Scientist: A histidine stands out from one helix of the site on HemO, a heme-degrading heme oxygenase from Gammaproteobacteria.

The target sequence is: MKQAADPQAFSVYLKEGTQTIHDELDQRVMQLNPFADKAHYQGFLRMQLRLHTAGEQVYHNQQINNLMPEIEQRSRLYAVLQDCVDLAIPVELQQHDQQVGKLFKIADPYAGLGWLYTIEGSTLGAAMLLKHVKNSLGLSEAYGARHMAAHSDGRATHWREFKAILDSLTLNDLQRKQALDAAKQAFYFVTETVDEIMVIGKKEVAG

The starting minibinder is: MERIFEVTSQDIEIFSPETLEEILKKSDKADSPEPTISPEEAKRLFEEIKRKLENGEEIDLDKAVEVILPYSGVL

Computed backbone of the complex, before any changes:
């Protein structure tokens, strides 16, 4: 009798389950020209602020920290807030975006893993976007694009070590499904945010 | 109807960490992030790179940069 094939690595399970949503979101964001000018980039930063605010609860969650040591150190919310200040986003809009993010509740630690996957997976793409942001907007890791900065251990290593920790977890089918559903929720949250604040580009700013 | 070629954040996971860091270093040194090849050629080259990696073959890092830098998606 042959034992059942090994289940997919958890990171592969999450990748395959979110790939279509992720690809569609990337294409939608790029079609909105997020780096065309200051106003477009302000919309991009507001999206990042909502996402990172909503995810911050996971970075400080005790059960998540037990599963994934030193996860708090990966949080980029502070860098996003500094970028918003650099770009002179009105304080009222920053406060509103933080309130929107804080209202999203992540129910359990396995849902938290799904949110972490979605947030942490952006670091490799950020390397390429940073080159565009520097050339188009004159920003840098020290001003306006702090949240896109590399990690001390390098972007690829940083991401693969995160995936290795995910793949080391012993999760049952329900826990894996909870994480996948939450990763999808995180992508839907970003998609809805993009549609609300990035589609019209300048209208929110012009007031 | 426009068919936009894009290298997603997840597509670049096909590279080892060492190879990806070299691609990133070369990308940082590029004069411009603008495309030097068409989307159609970029798609073809990326499929060839994937095939080579699956077969354990070496890849041309300069060609990898030509595809990845200008055609990478957002998050």
């Amino acid at each position: 009798m042959k034992q059942a094939a090994d289940p997919q690595a958890f990171s592969v399970y999450l990748k395959e389950g979110t790939q279509t949503i992720h690809d569609e979101l990337d294409q939608r964001v790029m079609q909105l020209n997020p780096f065309a000018d200051k106003a477009h980039y302000q919309g991009f930063l507001r999206m990042q602020l909502r996402l990172h605010t909503a995810g911050e609860q996971v970075y400080h969650n005790q059960q998540i920290n037990n599963l994934m040591p030193e996860i708090e150190q990966r949080s980029r919310l502070y860098a996003v807030l500094q970028d918003c200040v650099d770009l002179a986003i009105p304080v009222e809009l920053q406060q509103h975006d933080q309130q929107v993010g804080k209202l999203f509740k992540i129910a359990d630690p396995y849902a938290g893993l799904g949110w972490l996957y979605t947030i942490e997976g952006s670091t490799l793409g950020a390397a390429m976007l940073l080159k565009h942001v520097k050339n188009s907007l004159g920003l840098s890791e020290a001003y306006g694009a702090r949240h896109m900065a590399a990690h001390s251990d390098g972007r690829a290593t940083h991401w693969r070590e995160f995936k290795a920790i995910l793949d080391s977890l012993t999760l049952n089918d329900l826990q894996r499904k909870q994480a996948l559903d939450a990763a999808k929720q995180a992508f839907y949250f970003v998609t809805e945010t993009v549609d609300e604040i990035m589609v019209i580009g300048k209208k929110e700013v012009a007031g | 109807m426009e068919r936009i070629f894009e290298v997603t954040s997840q597509d670049i996971e096909i590279f080892s960490p060492e190879t990806l860091e070299e691609i990133l270093k070369k990308s940082d040194k590029a004069d411009s992030p603008e495309p030097t090849i068409s989307p159609e050629e970029a798609k073809r080259l990326f499929e060839e790179i994937k095939r080579k990696l699956e077969n354990g073959e070496e890849i041309d890092l300069d060609k990898a940069v030509e595809v990845i830098l200008p055609y990478s998606g957002v998050l």

How should I read the changes to this binder?

Colleague: Every structure and binding effect here comes from computation, and none from measurement. Your histidine is target H22. Each step is compared with the incumbent, the best design so far.

Scientist: What does R3E do, in the binder's opening loop?

Colleague: It is predicted to be harmless. Neither arginine nor glutamate holds a steady target contact here, which may be why reversing the charge matters so little. Binder T8 stops resting against target D23, and the starting design remains the incumbent.

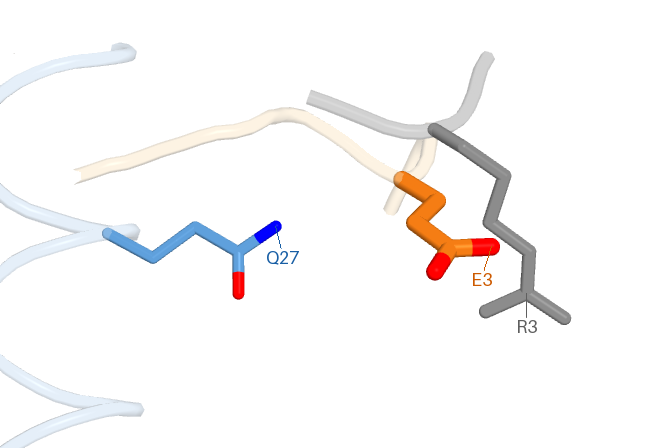
R3E is shown near target Q27, with the old side chain gray, the new one orange and target residues blue. Only one of the repeated predictions is pictured each time, with dashes for its possible hydrogen bonds; a bond that most other predictions lack is treated as absent in the text.

Scientist: And I4K/P17L, in that loop and helix 2?

Colleague: The pair is predicted to be tolerated, with no gain, so the incumbent stays. Binder K4 makes a backbone hydrogen bond to target Q27, and position 17 trades packing against target R160 for A156. Binder R3 gains a salt bridge to target E24, while binder E21 loses hold of target A156. The gains and losses may cancel.

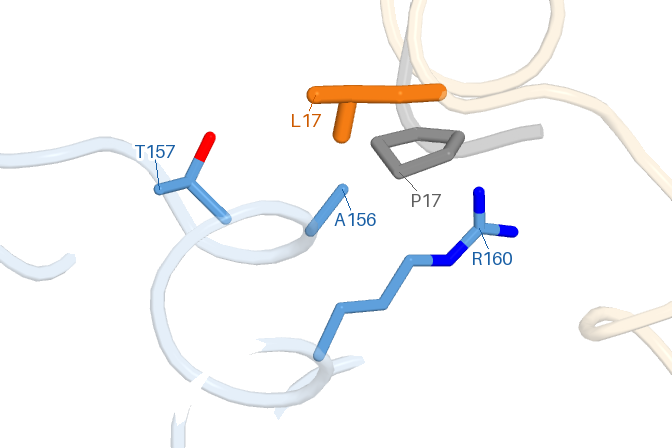
P17L is shown with target A156, T157 and R160.

Scientist: What about F15M/E21D, in a loop and helix 2?

Colleague: Together they are predicted to be harmful. Binder F15 has no lasting target contact, but E21 hydrogen-bonds to the backbone of target R155 and A156. The shorter aspartate might not reach. However, the variant cannot be placed reliably on the target, and neither change can be blamed alone.

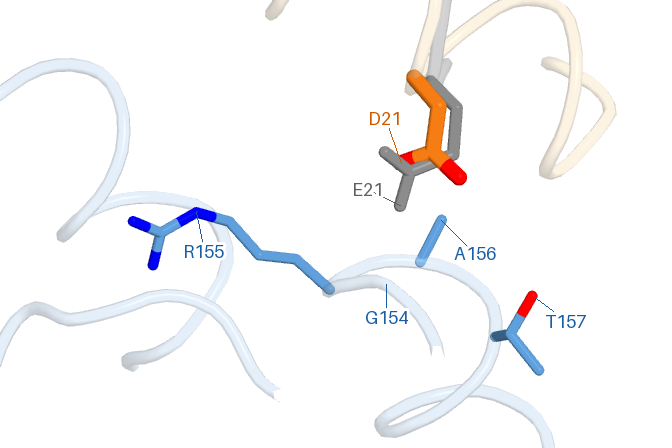
E21D is shown with target G154, R155, A156 and T157.

Scientist: How does E6V fare, in the opening loop?

Colleague: It is predicted to be strongly advantageous and gives a new incumbent. Binder E6 lies against target D26 and Q27, putting its negative charge beside that of D26. Valine keeps the packing without the charge, so relief of repulsion is the likely reason. Nearby, binder R3 gains a salt bridge to target D23, and binder I4 and T8 settle against target Q31 and H22, respectively.

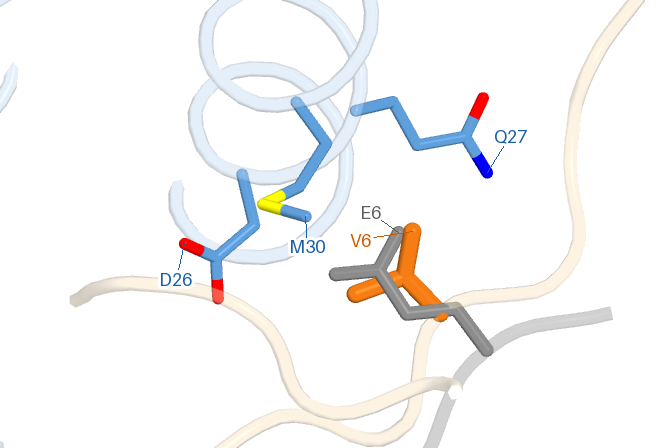
E6V is shown with target D26, Q27 and M30.

Scientist: With V6 in place, what does V74P do in the closing loop?

Colleague: This change is predicted to be helpful and is carried forward. Valine lies against target V29, M30, F35, F44 and L129, with a backbone hydrogen bond to target D26. Proline gives up that bond and nestles against D26, V29, M30 and F44. The contacts alone don't explain the gain, but its ring may stiffen the loop in a shape that suits this largely hydrophobic patch.

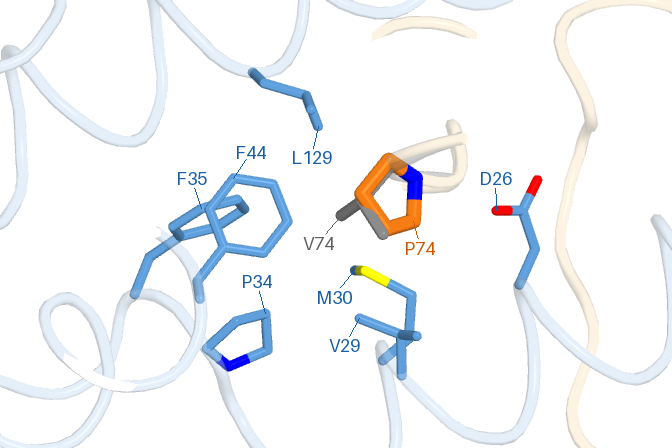
V74P is shown with target D26, V29, M30, F35, F44 and L129.

Scientist: And S27V, in helix 2?

Colleague: It is predicted to be harmless, though no improvement, and is not kept. Serine and valine both lean on target M128, so the extra hydrophobic bulk seems to add little. Binder L20 picks up target A156, while binder R3 and T8 lose contacts.

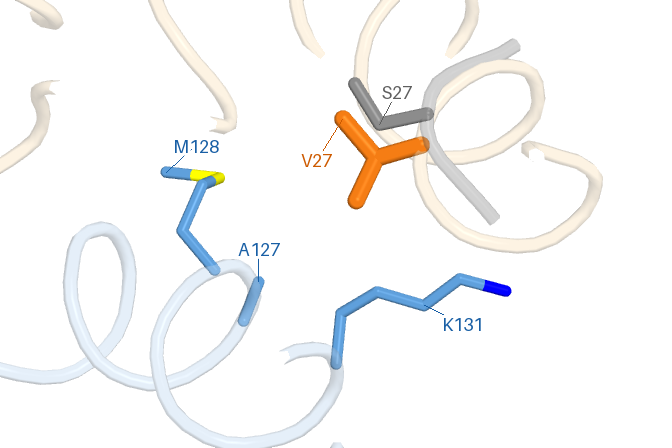
S27V is shown with target A127, M128 and K131.

Scientist: What happens with P33A, in the loop after helix 2?

Colleague: That is predicted to be damaging. Proline fits against target K131, H132 and N135, whereas alanine no longer reaches N135. The smaller surface, and perhaps a floppier loop, could account for the cost.

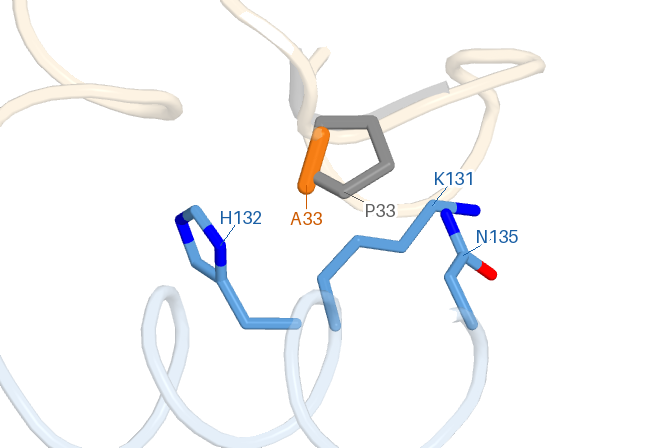
P33A is shown with target K131, H132 and N135.

Scientist: How about I12W, in helix 1?

Colleague: Tryptophan is predicted to be tolerated, leaving the incumbent as it is. Isoleucine rests on target L124, and the larger ring also reaches target M128. Binder E13 meanwhile loses its salt bridge to target K15. There appears to be room for bulk, but no net reward.

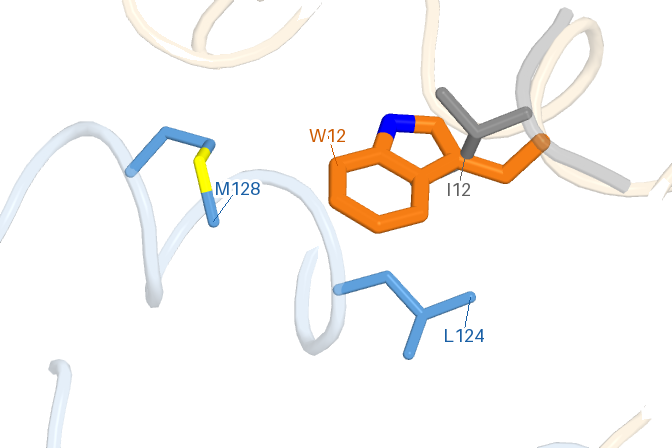
I12W is shown with target L124 and M128.

Scientist: What does the loop change E34Y do?

Colleague: It is predicted to be severely harmful. Binder E34 has no consistent contact with the target, and the tyrosine variant has no dependable bound arrangement, so the contacts leave this result unexplained.

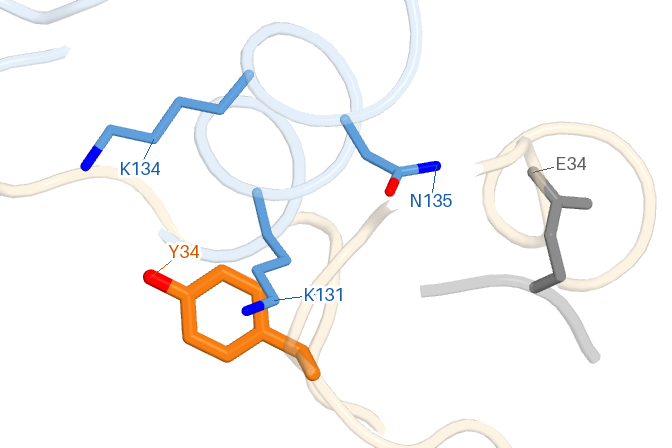
E34Y, laid onto the earlier design's pose, is shown with target K131, K134 and N135.

Scientist: And A30D, just after helix 2?

Colleague: This step is predicted to be harmful. Binder A30 makes a backbone hydrogen bond to target K131. An aspartate might be expected to pair with that lysine, yet it finds no steady partner. Binder D28 also loses its backbone bond to K131, and binder S27 leaves target M128, suggesting that the local backbone shifts.

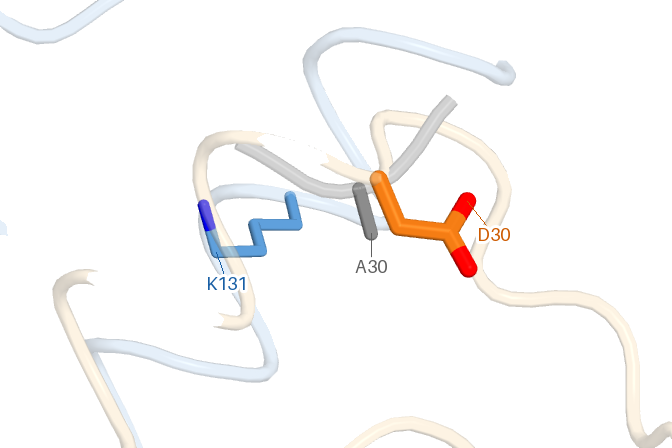
A30D is shown with target K131.

Scientist: What about R3K/E13D, in the opening loop and helix 1?

Colleague: The combination is predicted to be harmless but does not displace the incumbent. Lysine loses arginine's salt bridge to target D23 and only grazes target Q27 and Q31. Aspartate keeps glutamate's hydrogen bond to target W159 and salt bridge to target K163, but drops the bridge to K15 and the packing on W159. What remains may suffice, perhaps aided by a new bond from binder S9 to the backbone of target G125.

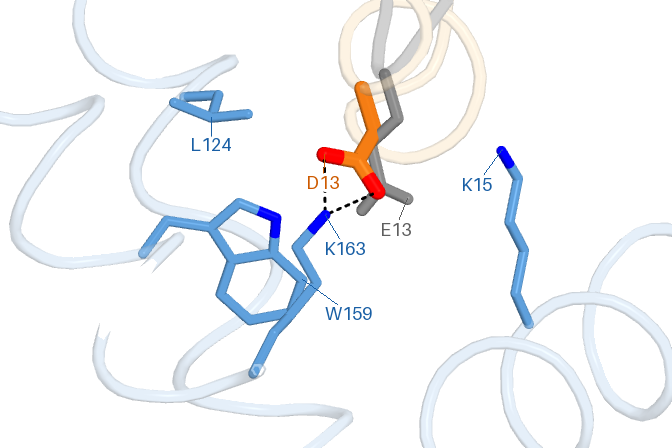
E13D is shown with target K15, L124, W159 and K163.

Scientist: How does P17D fare, in helix 2?

Colleague: It is predicted to be damaging. Aspartate keeps proline's packing against target R160 and even adds a salt bridge to it. Binder E21 loses its bond to the backbone of target A156, but that also happens in tolerated variants. The contacts give no clear cause, and a new salt bridge evidently guarantees nothing.

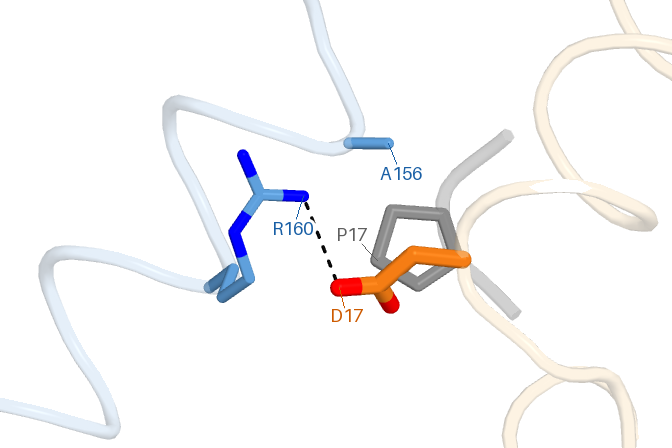
P17D is shown with target A156 and R160.

Scientist: And R3W/A30V, both in loops?

Colleague: The pair is predicted to be highly damaging. In the incumbent, R3 forms a salt bridge to target D23, and the A30 backbone bonds to target K131. The variant's placement is too uncertain to say what survives. The A30D result casts suspicion on position 30, but this step cannot separate the changes.

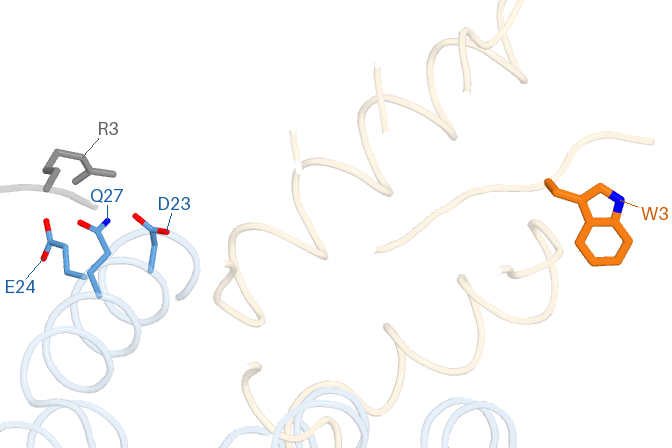
R3W, laid onto the earlier design's pose, is shown with target D23, E24 and Q27.

Scientist: What does L24E/S27V do, in helix 2?

Colleague: It is predicted to be advantageous, and both changes join the incumbent. Binder L24 lies against target A127, M128 and R155. Glutamate leaves M128 but keeps the rest, adding a salt bridge to R155. Position 27 moves from target M128 to K131. Since S27V alone makes little difference, the gain probably depends on the glutamate, with or without help from valine. Its carbon chain can still pack while its tip pairs with the arginine.

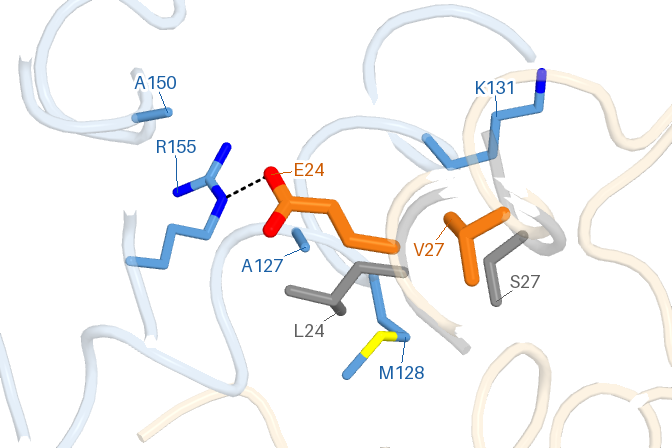
L24E/S27V is shown with target A127, M128, K131, A150 and R155.

Scientist: How about L69D, in helix 4?

Colleague: Aspartate there is predicted to be very harmful. Leucine packs against target M128 and K131 and makes a backbone hydrogen bond to target H132. Aspartate exchanges all that for a salt bridge to K131, and binder I4 loses its hold on target Q27. A charge pair seems a poor substitute for covering the methionine and the lysine's hydrocarbon stem.

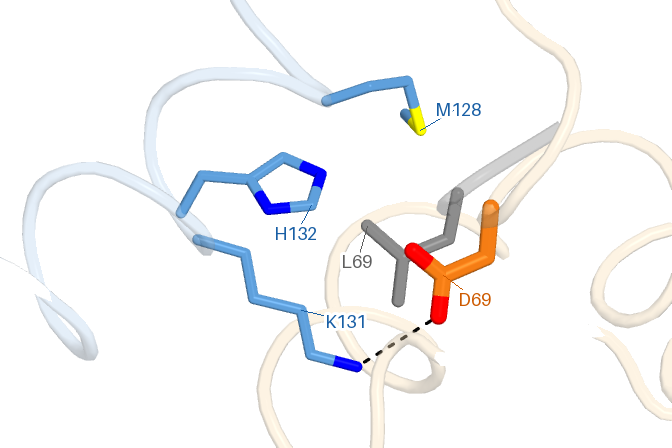
L69D is shown with target M128, K131 and H132.

Scientist: What happens with the loop changes P33Y/G73R?

Colleague: They are predicted to be severely damaging. Tyrosine merely brushes target N135, losing proline's fit against K131 and H132. Arginine presses on target M30, which glycine only skims, and binder V6 comes away from target D26 and Q27. Either bulky replacement could be disturbing the fit.

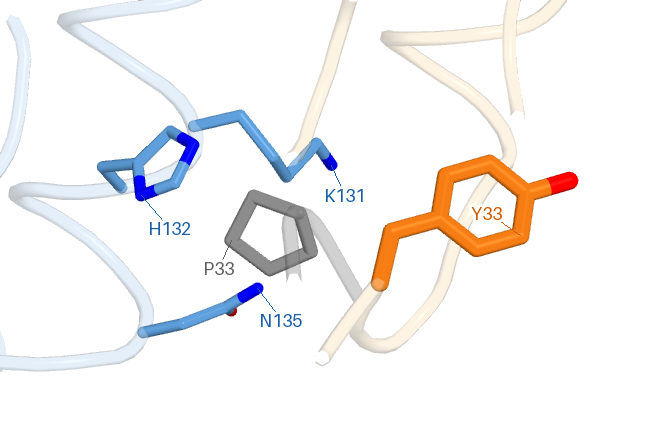
P33Y is shown with target K131, H132 and N135.

Scientist: And Q10D/P70L, in helix 1 and the closing loop?

Colleague: This pair is predicted to be strongly harmful. Binder Q10 hydrogen-bonds to target T18, H22 and Y117. Aspartate loses that network, though the backbone bond to target K15 survives. Position 70 hardly meets target H132 with either side chain. The lost network is the likelier cause, but removing proline could also alter the loop.

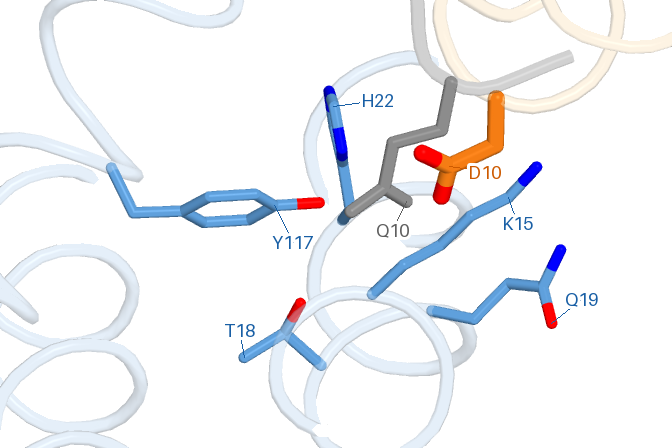
Q10D is shown with target K15, T18, Q19, H22 and Y117.

Scientist: Which design comes out best overall?

Colleague: The one carrying E6V/L24E/S27V/V74P. It is predicted to bind far better than the start, and its interface is modelled with confidence.

Its sequence is: MERIFVVTSQDIEIFSPETLEEIEKKVDKADSPEPTISPEEAKRLFEEIKRKLENGEEIDLDKAVEVILPYSGPL

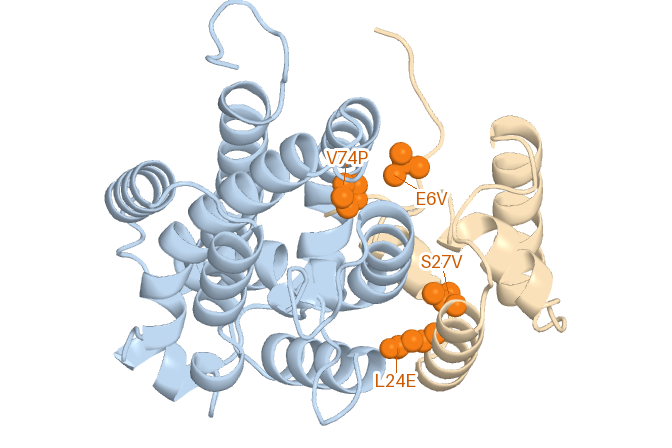
The whole final complex is shown with the target pale blue, the binder pale orange and the side chains that differ from the start as orange spheres.

Scientist: So what does this target want from a binder?

Colleague: The predictions favor an uncharged valine at binder position 6 beside target D26, proline at 74 against the hydrophobic patch of target V29, M30 and F44, and glutamate at 24 facing target R155, here accompanied by valine at 27. They favor keeping leucine at 69, proline at 33 and alanine at 30 along the target helix bearing M128, K131 and H132. Glutamine at 10 probably matters too, for its hydrogen bonds around target H22. Binder position 12 accepts a larger hydrophobic side chain, and 13 a shorter acid.

They disfavor an acid at binder position 6, tyrosine at 34, and aspartate at 17, 30 or 69, even with a positive target residue nearby. Added bulk at 33 or 73 is suspect, though seen only in combination. Charge pairing looks most promising where it preserves the surrounding packing and backbone shape.